# Designing an antibody against a WXG100 protein

The target was a WXG100 family type VII secretion target from Microbacteriaceae.

Target sequence: MIITKATLSQAAADLRSAEAQLSQITSELQERGVWTGADADRFQREWNDLVRARLHQAAGLLDATAVITLL

Starting antibody Fv, numbered sequentially along each chain: VH: DVQLQESGPGLVKPSQSLSLTCSVTGYSISSGNIWSWIRQFPGNKLEWMGYIHNNGRTGFNPSLKSRFSITRDTSKNQFFLKLNSVTTEDTATYYCTRTGDQFLAIQFWGQGTSVTVSS VL: DIQLTQTTSSLSASLGDRVTISCRASQDISYVLNWYQQKPDGTVKLLIYYALSLQSGVPSRFTASGSGRDYSLAISNLEQEDIATYFCQQIRSLPYTFGGGTKLEIK

Here is the predicted structure of the unmutated complex.
């Protein structure tokens, strides 16, 4: 793959889209009552703190890298 | 151990050019990282001025682009700030910096040099 | 330009306290924000990189949190050496702007 500003920006967008899609799935499972209780609450906290935050951090770094690459 | 040290005149008259040197020891400025100038005004406000990448590419704060330049001398392991047409609003402490292991996180800061622009 | 607002310009606390310093960006910066400590003698130290990660050699009583536009630095069990001004910096886009700083004093 040839790395350009456009490919870095697209990768950042793809990470954000993937996070949104996965977060929607977990939210729907909890809203429908399919997965509830202490285990589900812990999973949601860990998802937000460990997975969602890290995906948005990676997306932010890809965007920051795209800025420097053009200059 | 990487060390950065600013040097240059402490007093510059309005309309003249300010020239500062960052002397680097413990790491070659062409080997890696991003090298920057940052200034701190009276009242503590920090302003990022611009960078020079280890490959020689530069980027500037748009508010300074017509007055500001960064150059380097890799044989002396130094990089330089030049700021043209200074006014009293350019009075500040000037820092040279280098990123560390984490991209765009500024791990290494020089001691800072005070520059006053006054008649 | 992305503006960073540190609403509290100065704060005073006692040894052993916990304080929280806030930084709000004018737009979503997706965690690409760093925190710096400037001692009274002017020396500057990187504390936190990418919003959440503690720089090597920084005491664990420094912690950080946030997302989107809103970020915080917390200092627990305050010590005398924590007297400093604390700055956030965004690295999302040029120019890499700083917050206005929060000066911490120990009473």
């Amino acid at each position: 793959m040839i790395i350009t500003k456009a490919t870095l920006s697209q990768a950042a967008a793809d990470l954000r889209s993937a996070e949104a899609q996965l977060s929607q799935i977990t939210s729907e499972l909890q809203e429908r009552g399919v997965w509830t209780g202490a285990d589900a609450d812990r999973f949601q906290r860990e998802w937000n703190d460990l997975v969602r935050a890290r995906l948005h951090q990676a997306a932010g770094l890809l965007d920051a890298t795209a800025v420097i690459t053009l200059l | 151990d990487v060390q950065l040290q600013e040097s240059g005149p402490g007093l510059v008259k309005p309309s003249q050019s300010l020239s500062l040197t960052c002397s680097v020891t413990g790491y070659s400025i062409s080997s890696g990282n991003i090298w920057s100038w940052i200034r701190q005004f009276p009242g503590n406000k920090l302003e990022w001025m611009g960078y020079i990448h280890n490959n020689g590419r530069t980027g500037f704060n748009p508010s300074l682009k017509s007055r500001f330049s960064i150059t380097r001398d890799t044989s002396k392991n130094q990089f330089f700030l030049k700021l043209n047409s200074v006014t009293t609003e350019d009075t500040a402490t000037y820092y040279c910096t280098r990123t560390g292991d984490q991209f765009l996180a500024i791990q290494f800061w020089g001691q800072g040099t005070s520059v006053t622009v006054s008649s | 330009d992305i503006q960073l607002t540190q609403t509290t310009s100065s704060l005073s606390a006692s040894l052993g306290d916990r304080v929280t310093i806030s930084c709000r960006a004018s737009q979503d910066i997706s965690y690409v924000l760093n925190w710096y400590q400037q001692k009274p003698d002017g020396t500057v130290k990187l504390l936190i990189y990418y919003a959440l990660s503690l720089q090597s050699g920084v005491p664990s009583r420094f912690t950080a949190s946030g997302s989107g536009r809103d970020y915080s630095l917390a200092i627990s069990n305050l010590e005398q050496e924590d007297i400093a001004t604390y700055f956030c910096q965004q690295i999302r886009s040029l120019p890499y702007t700083f917050g206005g700083g929060t000066k911490l004093e120990i009473k």

Nothing was measured in the lab; all structures and binding effects here are computational predictions.

1. Heavy Ser30Thr/Ile34Leu ranked higher than the starting antibody and became the template for further substitutions. Both positions lay in CDR-H1, and neither original residue had a steady contact with the target. Heavy Thr30 still had none, while heavy Leu34 just grazed target Ile68, and heavy Leu104 stopped packing against that same residue. The hydrophobic side chains there may have settled differently, but the contacts did not clearly explain the predicted gain.

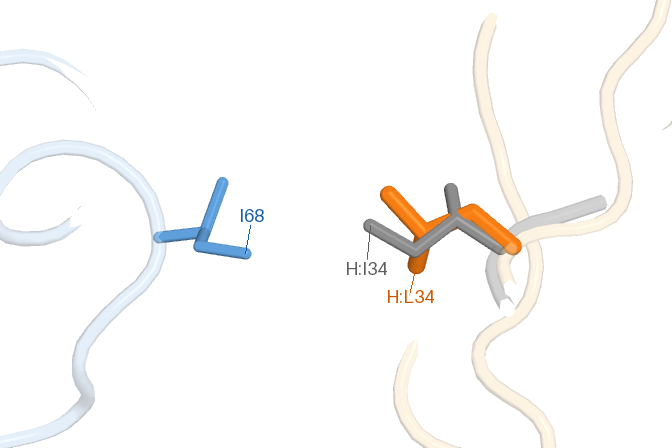
Heavy Ile34Leu is shown beside target Ile68, with the old side chain in gray, the new one in orange and the target in blue. These views use one predicted model apiece and draw its polar contacts as dashes; the text follows the consensus of the predictions, so the two can differ.

2. Heavy Asn55Ser/Arg57Val gave a large predicted loss and was dropped. In the template's CDR-H2, Asn55 had no lasting contact, but Arg57 hydrogen-bonded to the backbone of target Ile68 and rested against target Leu70. A valine side chain cannot make that bond. However, this design could not be placed reliably on the target, so its new contacts were unknown and neither substitution could be singled out.

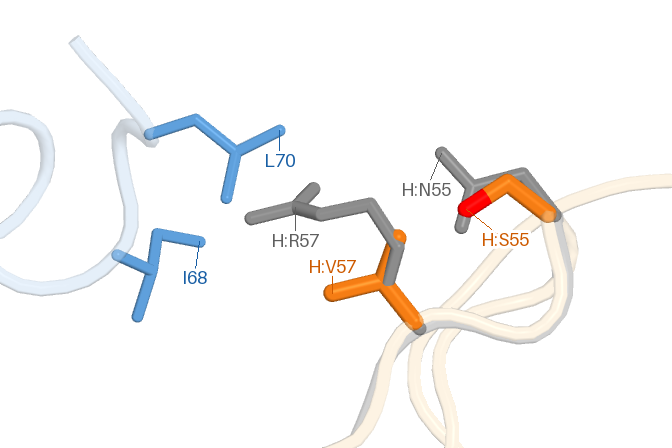
Heavy Asn55Ser/Arg57Val is laid onto the template's pose near target Ile68 and Leu70.

3. Heavy Leu34Met/Arg57Val ranked far lower, leaving the template unchanged. Methionine put a longer, more flexible chain where heavy Leu34 had brushed target Ile68, and valine again removed the arginine that reached target Ile68 and Leu70. No dependable binding geometry emerged. Heavy Arg57Val was common to this design and the previous one, but each time its partner could have been responsible.

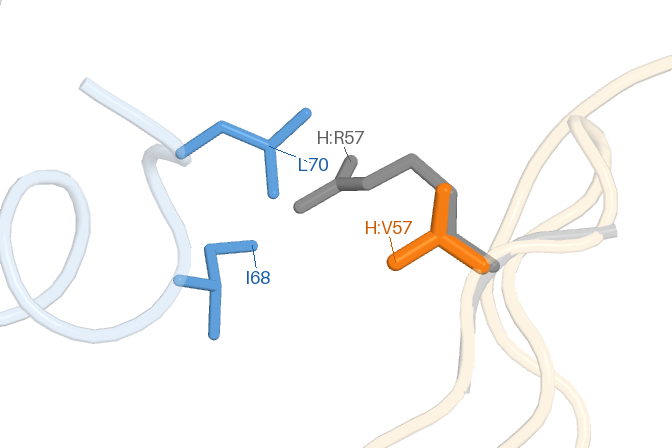
Heavy Arg57Val is overlaid on the template's pose beside target Ile68 and Leu70.

4. With light Val32Ala/Arg92Tyr/Leu94His came a large predicted loss, and the template stayed. Light Val32 had packed against target Gly60 and Leu61, light Arg92 had formed a salt bridge with target Asp63, and light Leu94 had covered target Val67. The new complex was too uncertain to interpret. Shrinking one hydrophobic side chain, making another polar and removing a charge pair plausibly took too much support from this helical stretch.

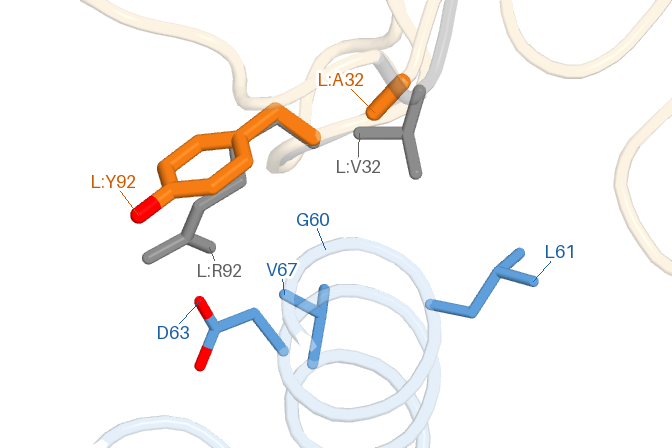
Light Val32Ala/Arg92Tyr is placed on the template's pose with target Gly60, Leu61, Asp63 and Val67.

5. Light Tyr31Trp/Leu94Val ranked much lower and was set aside. Tyr31 in CDR-L1 had lain across target Ala53, His56 and Gln57, about one turn of helix. Tryptophan is also aromatic but may have been too broad for that spot, while the shorter valine at light 94 may have fallen short of target Val67. Without a trustworthy model of the complex, both ideas remained inferences.

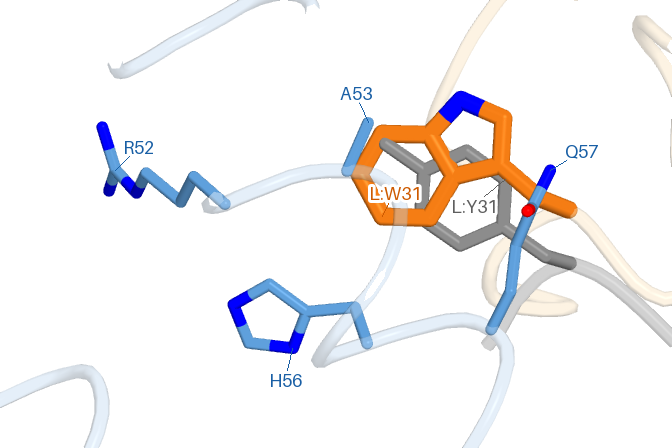
Light Tyr31Trp is shown with target Arg52, Ala53, His56 and Gln57.

6. Light Ser53Asp/Ser93Asp/Tyr96Phe produced a predicted gain and became the template. In CDR-L2, Ser53 had only skimmed target Gln57, whereas Asp53 hydrogen-bonded to it and formed a salt bridge with target Arg54. In CDR-L3, Phe96 packed against target Val67 and Ile68, which the tyrosine had hardly reached, and position 93 kept its faint contact with target Val67. Elsewhere, heavy Tyr51 gained a hydrogen bond to the backbone of target Thr69, heavy Arg57 packed against that threonine, and heavy His53 met target Leu70. The charge pair and the added hydrophobic packing may both have helped.

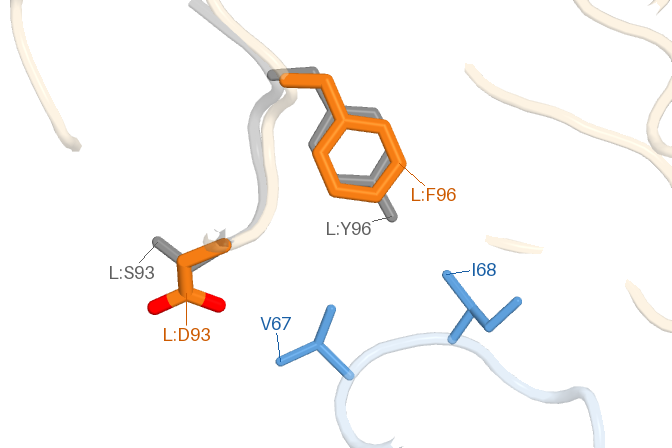
Light Ser93Asp/Tyr96Phe appears beside target Val67 and Ile68.

7. Heavy Asn33Gly/Arg57Val/Gly59Ala ranked higher, and all three substitutions were carried forward. Heavy positions 33 and 59 had no steady contacts before or after. Heavy Val57 kept the arginine's packing against target Leu70, though not against Thr69, and light Leu52 now leaned on target Arg54. Three recent contacts disappeared: heavy Tyr51 with target Thr69, heavy His53 with target Leu70, and light Phe96 with target Val67. That exchange did not obviously explain the result. Valine's effect probably depended on its surroundings, since this template's heavy Arg57 already lacked the backbone hydrogen bond at stake in designs 2 and 3.

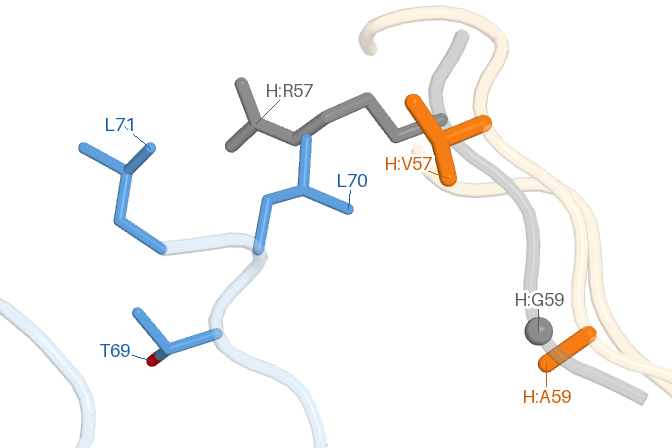
Heavy Arg57Val/Gly59Ala is shown with target Thr69, Leu70 and Leu71.

8. Heavy Leu34Ile/Phe103Tyr left the ranking essentially unchanged and was not adopted. Isoleucine at heavy 34 grazed target Ile68 just as leucine had. In CDR-H3, Phe103 had packed against target Thr65 and Ile68; tyrosine kept the first contact, added a hydrogen bond to it and lost the second. The polar bond may simply have offset the lost hydrophobic packing.

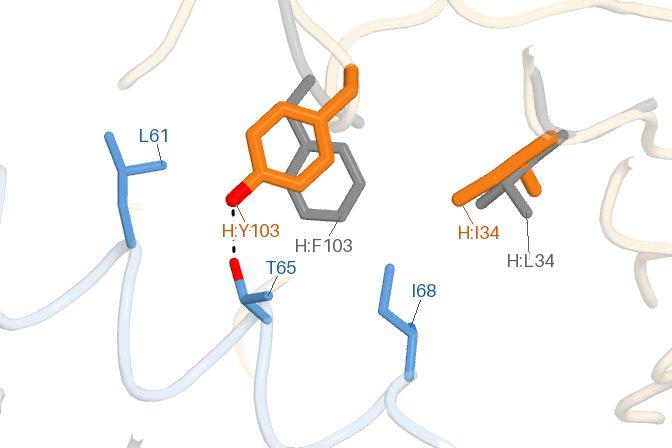
Heavy Leu34Ile/Phe103Tyr appears with target Leu61, Thr65 and Ile68.

9. Heavy Tyr51Ile with light Tyr31Ser/Asp53Trp brought a steep predicted loss and was discarded. It removed the heavy-chain ring on target Ile68, the light-chain ring on target Ala53, His56 and Gln57, and the carboxylate paired with target Arg54 and Gln57. The antibody's placement became uncertain. Any of these changes could have mattered, as serine covers little surface and tryptophan cannot form a salt bridge.

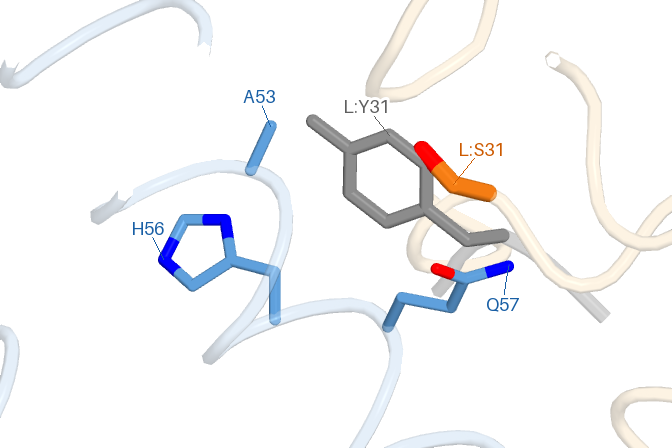
Light Tyr31Ser is shown against target Ala53, His56 and Gln57.

10. Heavy Leu34Tyr with light Val32Glu ranked far lower, so the template was retained. Light Val32 had sat against target Gly60 and Leu61, a nonpolar patch where the glycine allows a close approach. Glutamate would probably bury an unpaired charge there, while tyrosine at heavy 34 might crowd target Ile68. There was no reliable structure in which to check either idea.

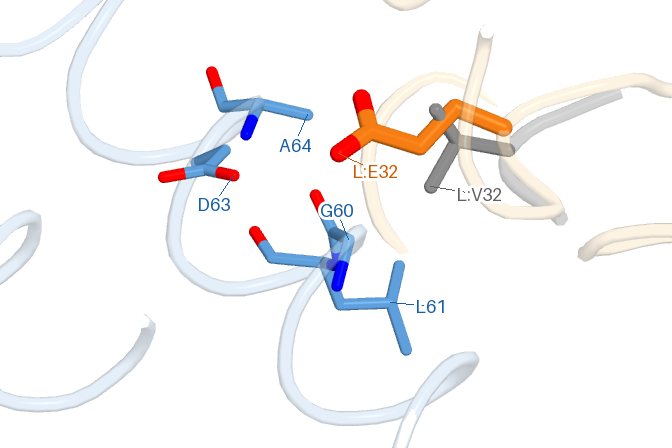
Light Val32Glu is laid onto the template's pose among target Gly60, Leu61, Asp63 and Ala64.

11. For heavy Phe103His with light Tyr31Ile, the predicted loss was large, and neither was kept. Histidine put a smaller, more polar ring where phenylalanine had met target Thr65 and Ile68. Isoleucine replaced the flat ring over target Ala53, His56 and Gln57 with a branched chain. The new contacts could not be established, but hydrophobicity alone may not have been enough at light 31.

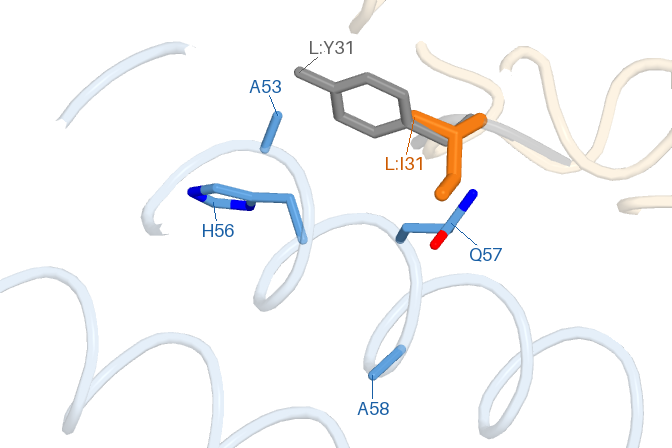
Light Tyr31Ile is overlaid on the template's pose near target Ala53, His56, Gln57 and Ala58.

12. Heavy Leu34Phe with light Tyr31Trp ranked much lower and was rejected. Both added bulk, the first beside target Ile68 and the second over target Ala53, His56 and Gln57, and no convincing complex resulted. Together with design 5, this suggested that a larger ring fitted light 31 poorly, although tryptophan had not been tried alone.

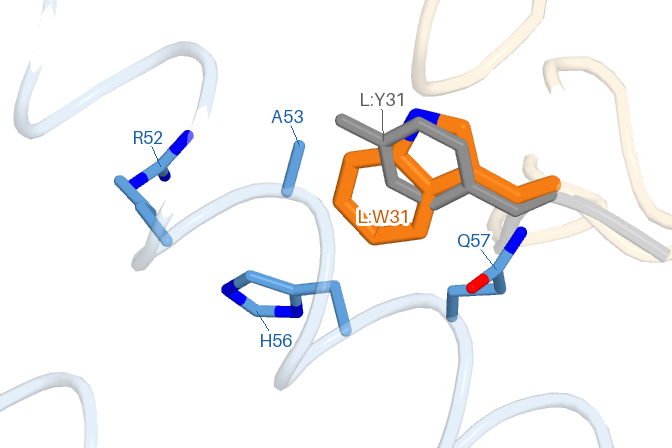
Light Tyr31Trp is placed on the template's pose with target Arg52, Ala53, His56 and Gln57.

13. Light Tyr50Asp/Leu94Phe led to a large predicted loss, and the template stood. Light Tyr50 had packed against target Gln57 and Leu61, with a backbone hydrogen bond to the glutamine. Aspartate could in principle keep that bond, but would put a charge beside the leucine in place of a ring. Phenylalanine may also have fitted target Val67 less well than light Leu94 did. The binding geometry was left unresolved.

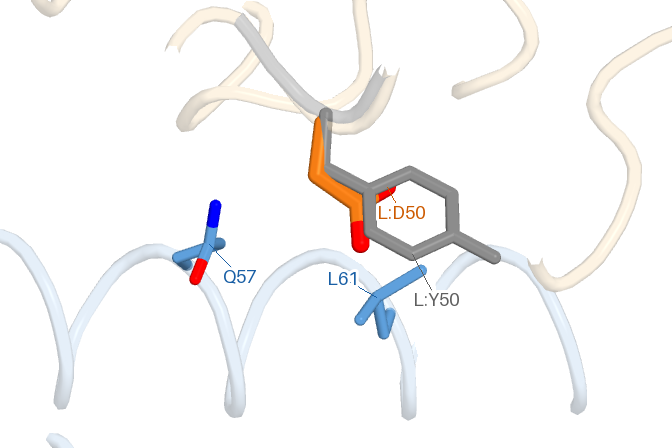
Light Tyr50Asp is laid onto the template's pose beside target Gln57 and Leu61.

14. Heavy Asn54Tyr/Thr99Met ranked higher and became the template. Neither position, in CDR-H2 and CDR-H3 respectively, made steady contact with the target before or after. Elsewhere, light Phe96 gained packing against target Val67 and Ile68, while heavy Phe103 lost its packing on the latter. The benefit may have been indirect, perhaps through loop shape, but the contacts did not establish a cause.

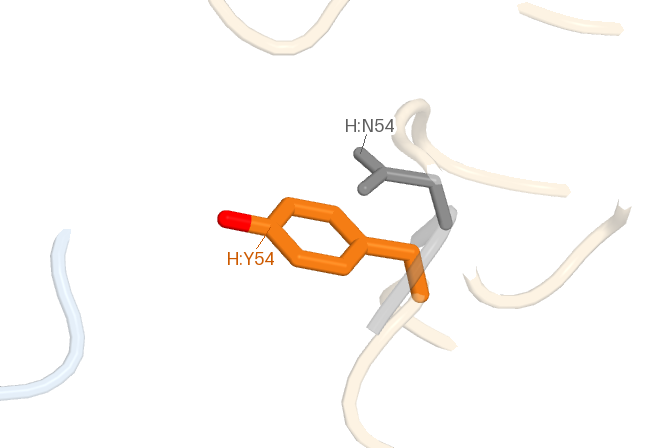
Heavy Asn54Tyr is shown with no target residue close enough to draw.

15. Heavy Tyr51Gln/Leu104Asn ranked far lower and was not carried forward. Heavy Tyr51 had rested on target Ile68, and heavy Leu104 on target Leu61 and Ala64. Both replacements were polar amides, which are costly to bury against nonpolar side chains. That mismatch was a likely cause, though the modelled complex was too uncertain to confirm it.

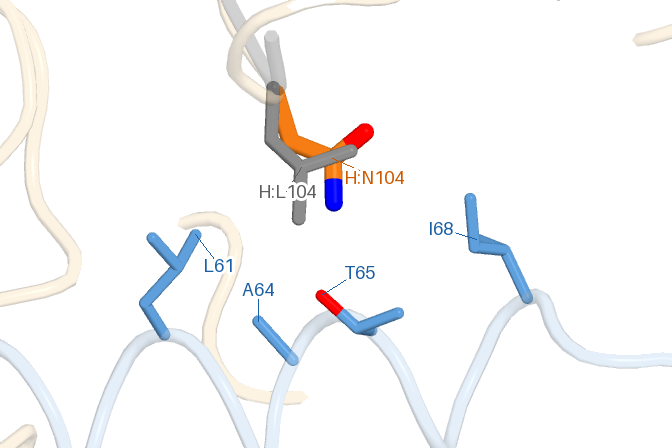
Heavy Leu104Asn is overlaid on the template's pose with target Leu61, Ala64, Thr65 and Ile68.

Design 14 was the best overall, ranking far higher than the start and having a confidently predicted interface. It carried heavy Ser30Thr/Asn33Gly/Ile34Leu/Asn54Tyr/Arg57Val/Gly59Ala/Thr99Met and light Ser53Asp/Ser93Asp/Tyr96Phe.

Final sequence: VH: DVQLQESGPGLVKPSQSLSLTCSVTGYSITSGGLWSWIRQFPGNKLEWMGYIHYNGVTAFNPSLKSRFSITRDTSKNQFFLKLNSVTTEDTATYYCTRMGDQFLAIQFWGQGTSVTVSS VL: DIQLTQTTSSLSASLGDRVTISCRASQDISYVLNWYQQKPDGTVKLLIYYALDLQSGVPSRFTASGSGRDYSLAISNLEQEDIATYFCQQIRDLPFTFGGGTKLEIK

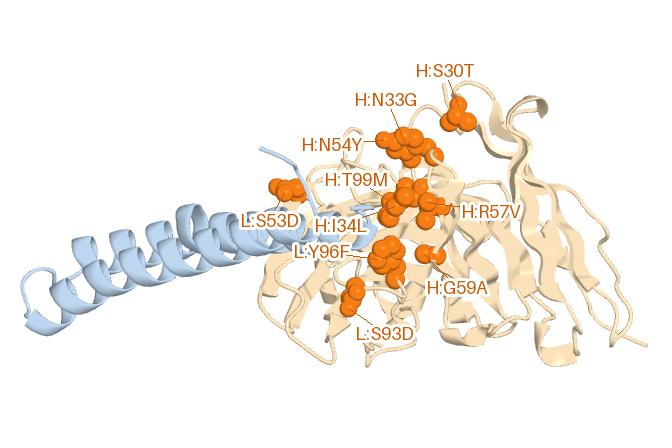
The whole final complex is shown with the target in pale blue, the antibody in pale orange and side chains that differ from the start as orange spheres.

The predictions favored a binder that covered the target's nonpolar helical face with hydrophobic and aromatic side chains. Compact light Val32 fitted over target Gly60 and Ala64, while light Tyr50 and heavy Leu104 met target Leu61. Light Leu94 and Phe96 covered target Val67, and that phenylalanine joined heavy Leu34 and Tyr51 around target Ile68. Beyond the helix, heavy His53 and Val57 packed against target Leu70.

Along the polar part of the site, the predictions favored light Tyr31 across target Ala53, His56 and Gln57, an acid at light 53 for target Arg54, and a base at light 92 for target Asp63. Light Ser30, never varied, hydrogen-bonded to target Arg16 and the backbone of target His56.

The changes to avoid, as predicted, were charged or polar replacements on the hydrophobic face, substitutions of light Tyr31 or Leu94, and side chains longer or bulkier than leucine at heavy 34. Every design combined substitutions, so these preferences remained inferences. The predicted gains came from keeping the main packing residues while adjusting positions at the edge of the interface or just behind it.